Mutating a nanobody against a Weeksellaceae IS200-like transposase domain

The site posed a problem of mixed chemistry. A helical stretch of the target carried acidic and basic side chains among its leucines, and next to it lay a short hydrophobic and aromatic strand. A binder had to cover the nonpolar surface while leaving the charged groups either paired or open to water. The target was a transposase IS200-like domain-containing protein from Weeksellaceae, possibly just one domain of it, and the binder was a nanobody (VHH). All structures and binding effects described here were predicted by computation, and none was measured at the bench.

Target sequence: MQIREQHLEESRFYHIYNRGINGQPIFLNDNHYKFFLKKTEKYLLSYFDIYAYCLMRNHFHFLLRTKELDPDIFPKSNGKTQGLHSAHHVYSKQLGKLISSYTQAFNKVEKRHGPLLESP

Starting nanobody: QVQLQESGGGLVQTGGSLRLSCKASGRYFSAYSVAWSRQAPGKQREFVASISNDGSTTYYSGSVKGRFTVSRDNAKETVYLQMNDLKPEDSAVYYCAAVLLGRDPERLELFVYWGRGTQVTVSS

The two are predicted to dock like this:
């Protein structure tokens, strides 16, 4: 899982990708692509600028730039966000929410259970 | 979430012009590509034109290329379709639709948000 290979900081570019476990398809029809894009809007657009994406049958890619975090919500100590509010944790949480929410939607409509995408 | 509303439709004579508008409301409109489609009675919905989220790339169906121009103003959250040299076969309900970034402009089934449509009628 390549998300965990990079430390996520404010205002930086990242290539983010993930794939289905054992290469399994993660998008079987047009509704699955739409579910994923709606979750992307919900969880990513407040925290990332999305420059490109590619949704393939068994994997996806994003080219993202992290937005500056609102200091009224994520106060900085000595110019840095620390601990549970570190920039890395904030961005990683949103990416995790996208994956988890999509997996739950996919599992519900496909009547399956368990993880869908490779672990971070 | 994006809500879309079309306007500018109406009755026009053959050879005339109309300008349609697709006004968006919601957050992050500049992250969305917009497509125009149309549907005449008894016919399938067809792709007309599309414009990328930053306006740098446009696409047209063969039936409208050279006559229609799509453009956008992200500050006004609006996409336009300028329709010139209108023909009776252009009569249809015109819909705008939006998808995040979007790289397959003719695959209307991938578009997530849709407007209610505006009627264009071109008389002989």
């Amino acid at each position: 899982m390549q998300i965990r290979e990079q430390h996520l900081e404010e205002s930086r570019f990242y290539h983010i990708y993930n794939r289905g476990i054992n290469g399994q398809p993660i998008f079987l029809n047009d509704n699955h692509y739409k579910f994923f894009l709606k979750k992307t809007e919900k969880y990513l657009l407040s925290y990332f600028d999305i420059y490109a994406y590619c949704l393939m049958r068994n994997h996806f890619h994003f080219l993202l730039r992290t937005k500056e975090l609102d200091p009224d919500i994520f106060p900085k100590s000595n110019g840095k966000t620390q601990g549970l509010h570190s920039a890395h944790h904030v961005y990683s949480k949103q990416l995790g929410k996208l994956i988890s929410s999509y997996t739950q939607a996919f599992n519900k409509v496909e009547k399956r259970h368990g993880p869908l995408l490779e672990s971070p | 979430q994006v809500q879309l509303q079309e306007s500018g439709g109406g009755l026009v004579q053959t050879g005339g012009s109309l300008r349609l508008s697709c006004k968006a409301s919601g957050r992050y409109f500049s992250a969305y590509s917009v497509a125009w489609s149309r549907q005449a009675p008894g016919k399938q919905r067809e792709f007309v034109a599309s414009i990328s989220n930053d306006g740098s790339t446009t696409y047209y169906s063969g039936s409208v290329k050279g006559r229609f121009t799509v453009s956008r103003d992200n500050a006004k959250e609006t996409v336009y379709l300028q329709m010139n040299d209108l023909k009776p076969e252009d009569s249809a309900v015109y819909y705008c639709a939006a998808v995040l970034l979007g790289r397959d402009p003719e695959r209307l089934e991938l578009f997530v948000y849709w407007g209610r449509g505006t009627q264009v009628t071109v008389s002989s």

Residues were numbered sequentially along each chain, not by an antibody scheme. In the starting model, the nanobody's CDR3 ran from the target's strand (I50 to Y53) across its helical residues D30, K34, K38 and E41, while CDR1 met target E41, L45 and S46. Each round mutated the parent, meaning the best design up to that point, and was compared with it.

Round 1. L100P changed a CDR3 leucine that lay against target L45 and Y53 and hydrogen-bonded to Y53 through its backbone. The mutation was predicted to impair binding severely, and the starting design remained the parent. The variant could not be placed on the target with confidence. Proline has no backbone NH and restricts the shape of a loop, so it may have disrupted the backbone pairing with the strand as well as removing the leucine's nonpolar cover.

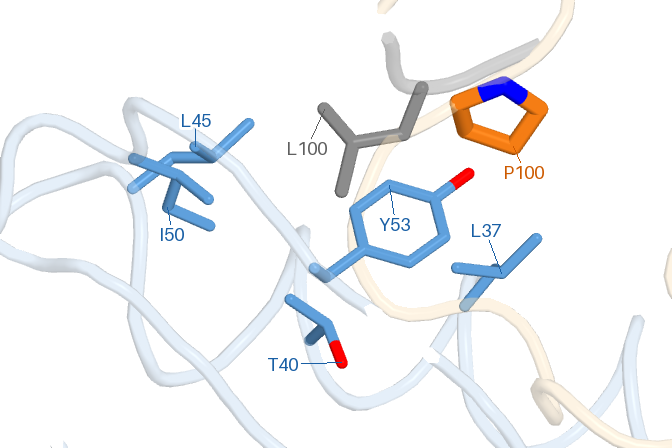
L100P, overlaid on the parent's pose near target L37, T40, L45, I50 and Y53, with the old side chain in gray, the new one in orange and target residues in blue. The close-ups each come from a single predicted structure, whose polar contacts are dashed; the text counts only contacts that most of the models share.

Round 2. P105L replaced a CDR3 proline that had no lasting contact with the target. Predicted affinity increased, and the variant became the parent. L105 made no lasting contact either, but the nanobody shifted on the target. Releasing the proline's constraint may have let the loop settle differently, although the contacts themselves did not explain the gain.

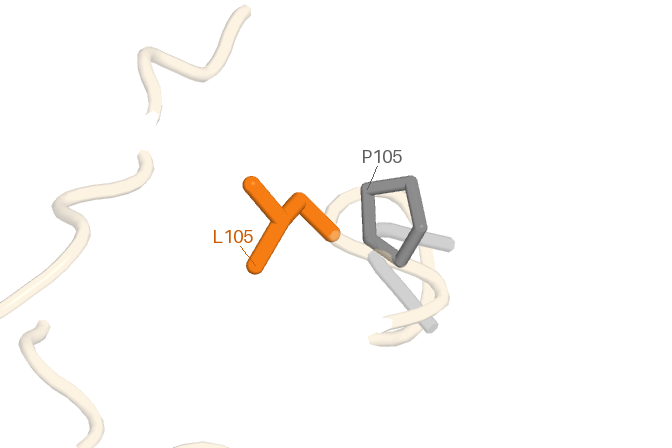
P105L, with no target residue near enough to be drawn.

Round 3. Y28I altered a CDR1 tyrosine that rested on target L45 and S46 and formed a hydrogen bond with S46. The result was a predicted loss, and the mutation was dropped. I28 only grazed target L45 and K67, while the nanobody's R27 came to lie against target E41. Isoleucine is shorter than tyrosine and has no hydroxyl, so it probably could neither fill the same space nor replace the polar contact.

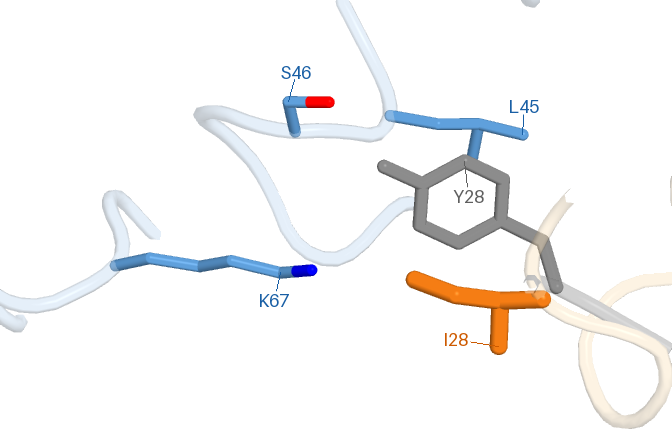
Y28I beside target L45, S46 and K67.

Round 4. Y32G removed the side chain of another CDR1 tyrosine, which hydrogen-bonded to target E41 and leaned on E41 and L45. Predicted affinity fell sharply, so the parent was kept. No reliable binding pose emerged. Glycine offered neither a donor for the carboxylate nor a ring to cover the leucine, and its flexibility may also have loosened CDR1.

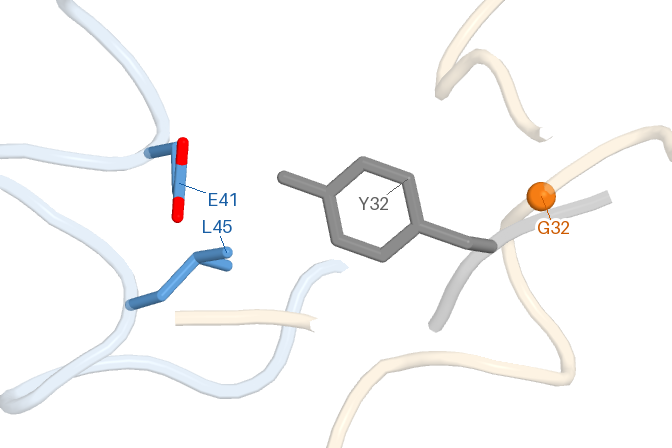
Y32G beside target E41 and L45.

Round 5. Y32R put an arginine in place of the same tyrosine, the partner of target E41 and L45. This variant was also predicted to bind far worse and was discarded. Again the model gave no trustworthy pose. Arginine could in principle form a salt bridge with glutamate, but opposite charge was not enough here. Taken with round 4, this suggested that the position depended on the tyrosine's shape, a flat ring holding a hydroxyl toward E41.

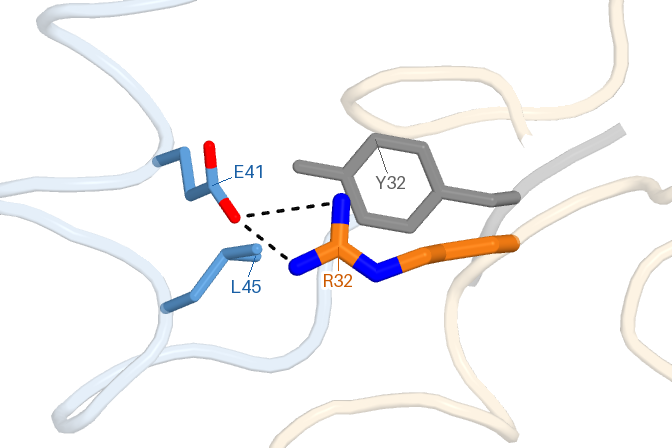
Y32R beside target E41 and L45.

Round 6. V112L lengthened a CDR3 valine that sat against target K34 and K38. The mutation was predicted to improve binding and was carried forward. L112 kept both lysine contacts and also reached target L37, while the nanobody's L101 traded contact with target A52 for Y51. Lysine is charged only at its tip, and its hydrocarbon stem makes a good surface for a nonpolar partner. The longer leucine probably covered this face of the helix more fully.

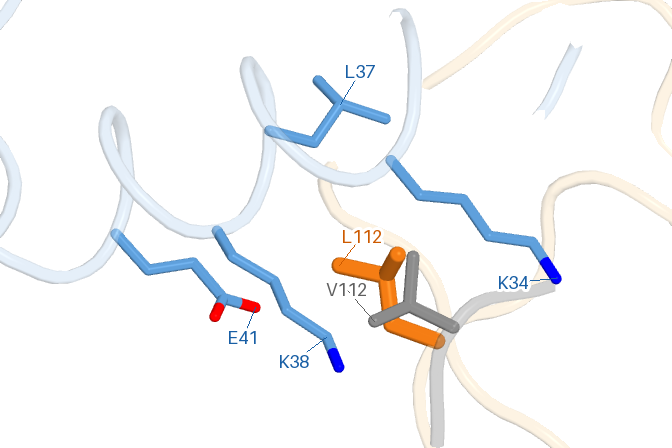
V112L among target K34, L37, K38 and E41.

Round 7. D54T and V99I were made together. D54, in CDR2, had no persistent target contact, and V99, in CDR3, only brushed target L37 and Y53. The pair gave a predicted gain, and both mutations entered the parent. T54 stayed clear of the target, whereas I99 now rested firmly on L37. An extra methyl group filling space beside that leucine was a plausible cause, but neither mutation was tested alone, so the credit could not be assigned.

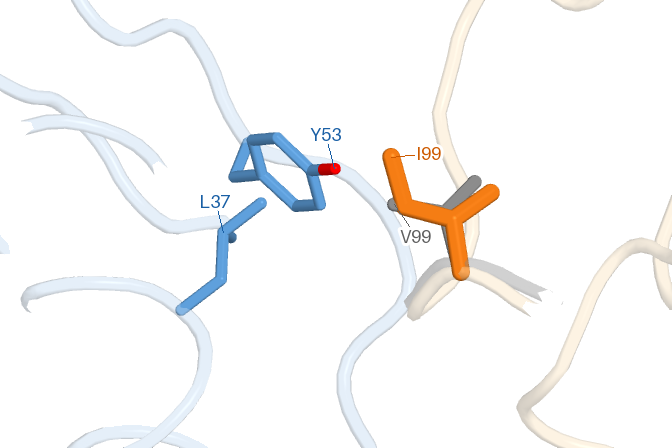
V99I beside target L37 and Y53.

Round 8. F111T replaced a CDR3 phenylalanine that made only glancing contact with target K34. A large predicted loss followed, and the parent stood. The variant had no dependable pose on the target. So faint a contact could hardly account for this. The ring may instead have supported the fold of CDR3 from within the nanobody, a role that a small polar threonine would fill poorly.

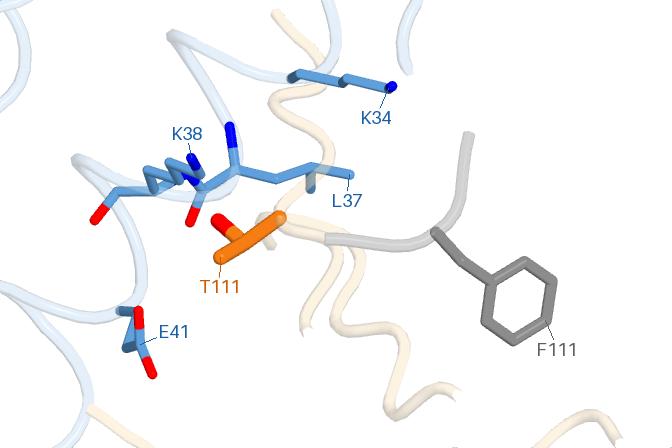
F111T, overlaid on the parent's pose near target K34, L37, K38 and E41.

Round 9. L112Y returned to position 112, where the leucine in the current parent lay along target K34 and K38. Predicted affinity was essentially unchanged, and leucine was retained. Y112 touched target K34, L37, K38 and E41 and hydrogen-bonded to E41. The position evidently had room for a ring, but the added contacts brought no advantage. E41 already had tyrosine partners in the nanobody's Y32 and Y113, and a further hydrogen bond may have done little more than replace one to water.

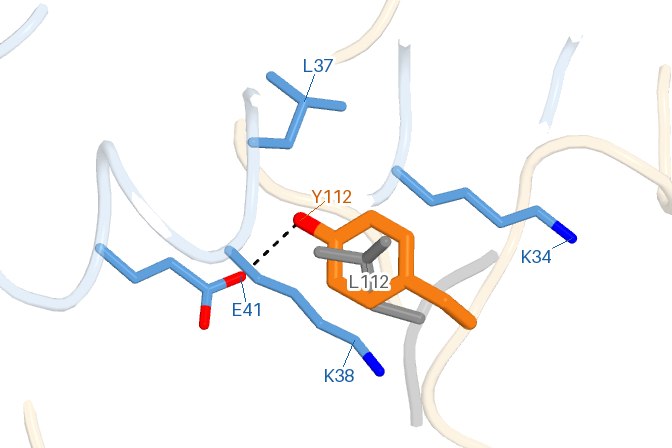
L112Y among target K34, L37, K38 and E41.

Round 10. R103L exchanged a CDR3 arginine with no regular target contact for a leucine. Binding was predicted to stay about the same, and the mutation was not adopted. L103 did not engage the target either. The side chain at this position probably faced away from the interface, where its charge mattered little.

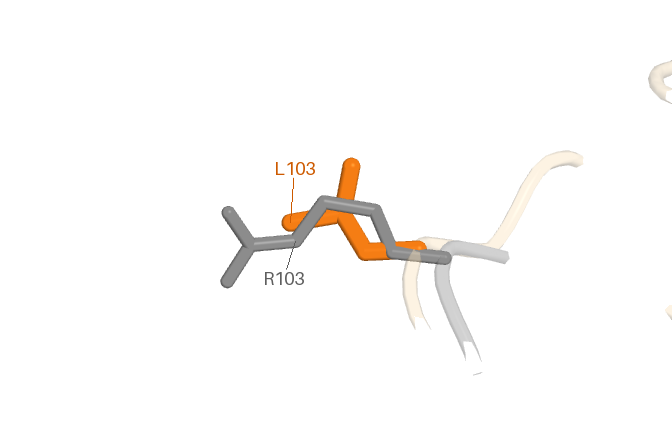
R103L, with no target residue within drawing range.

Round 11. L112I and Y113D changed adjacent CDR3 residues. L112 lay on target K34 and K38, and Y113 both rested on target E41 and hydrogen-bonded to it. The double mutant was predicted to bind much worse and was set aside. I112 kept the lysine contacts, and D113 formed a salt bridge with target K38 in place of the tyrosine's hold on E41. The pose shifted, and the nanobody's G102 lost its backbone hydrogen bond to target Y53. Swapping a donor for a negative charge near E41 was a likely problem, though the isoleucine's share could not be separated.

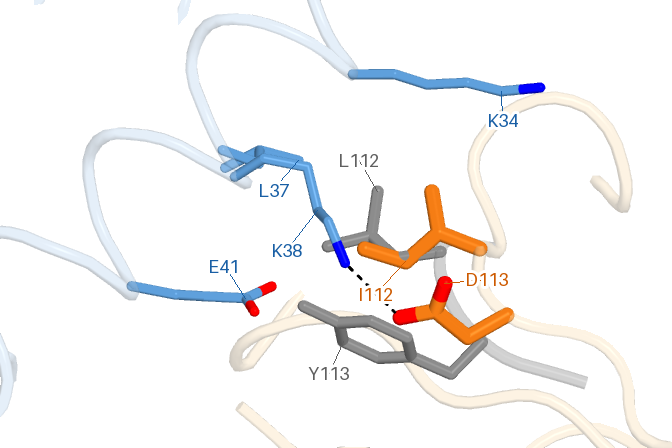
L112I and Y113D among target K34, L37, K38 and E41.

Round 12. L101G removed a CDR3 side chain that spread across target I50, Y51, A52 and Y53. Predicted affinity decreased steeply, and the parent was unchanged. G101 kept only a faint touch on Y53, and the neighbouring G102 lost its backbone hydrogen bond to that residue. The nanobody's L100 gained contact with target E41. The leucine had probably both covered the strand's nonpolar surface and held the loop in position for backbone pairing.

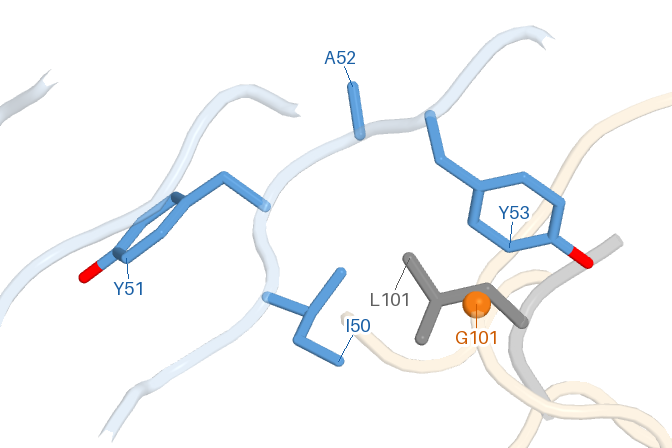
L101G beside target I50, Y51, A52 and Y53.

Round 13. N53H, in CDR2, was combined with E106R, in CDR3. Neither original residue had a sustained contact with the target. The pair made no appreciable difference to predicted binding and was not kept. H53 and R106 also stayed out of the interface, which probably explained why even a charge reversal was tolerated, although offsetting effects could not be excluded.

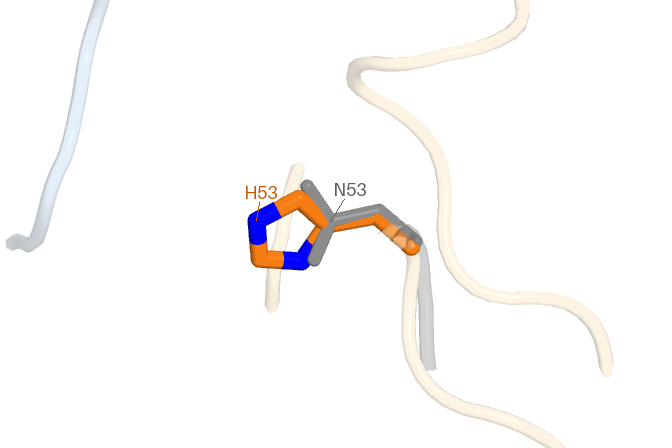
N53H in the nanobody, with no target residue close enough to appear.

Round 14. R107K and L112E both fell in CDR3. R107 formed a salt bridge with target D30, and L112 covered target K34 and K38. Together they were predicted to impair binding heavily, and neither was retained. K107 preserved the positive charge but lost steady contact with the target, and E112 merely skimmed the lysines without forming a salt bridge. Lysine may have lacked the reach and forked geometry of arginine, and glutamate probably suited the lysine stems less well than leucine did. Either change, or both, could have caused the loss.

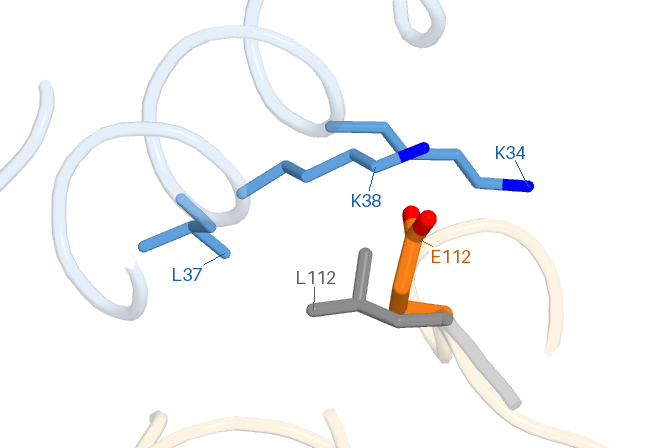
L112E beside target K34, L37 and K38.

Round 15. L110A and Y113W altered a CDR3 leucine lying against target D30 and the tyrosine that leaned on and hydrogen-bonded to target E41. Predicted affinity decreased, and the parent was kept. A110 had only slight contact with target K34. W113 lay against K38 and E41 but made no hydrogen bond to E41, which instead gained one from the backbone of the nanobody's V2. The nanobody's L100 also moved off target L45 and onto E41. Reduced cover near D30 and the missing tyrosine hydroxyl were both plausible causes, and the round did not distinguish them.

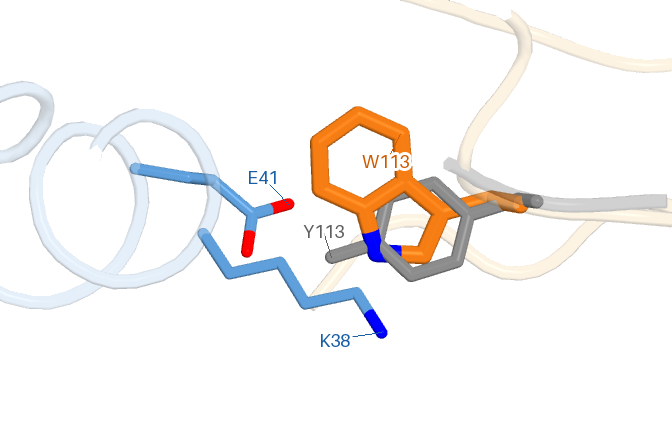
Y113W beside target K38 and E41.

The best design overall was the one from round 7, carrying D54T, V99I, P105L and V112L. It was predicted to bind far better than the starting nanobody, and its interface was modelled with confidence.

Final nanobody: QVQLQESGGGLVQTGGSLRLSCKASGRYFSAYSVAWSRQAPGKQREFVASISNTGSTTYYSGSVKGRFTVSRDNAKETVYLQMNDLKPEDSAVYYCAAILLGRDLERLELFLYWGRGTQVTVSS

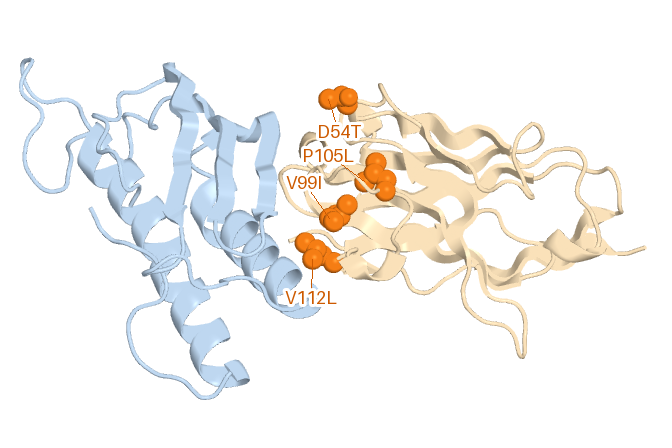
The final complex, with the target in pale blue, the nanobody in pale orange and the side chains that differ from the start as orange spheres.

The predictions favored a binder that met the target's strand with nonpolar side chains and backbone hydrogen bonds. In the final model, the nanobody's L101 covered target I50 to Y53, L100 lay on T40 and L45, and the backbones of L100 and G102 bonded to Y53. Tyrosines suited the adjoining surface, with Y32 and Y113 hydrogen-bonding to target E41 and Y28 resting on L45 and S46. Along the helix, the models favored leucine at 112 against the stems of target K34 and K38, with tyrosine about as good. I99 on target L37, and R107 and L110 at target D30, also belonged to the best design, though each was examined only alongside another mutation.

The predictions also favored keeping F111 and having leucine rather than proline at 105, perhaps for the shape of CDR3. They argued against proline at 100, glycine at 101 and the tested replacements of Y28 and Y32. Charges placed opposite the target's charges, at 32, 112 or 113, appeared only in variants with large predicted losses, the latter two in double mutants. On this charged surface, the models preferred close nonpolar fit and well-placed tyrosine hydroxyls to added charge.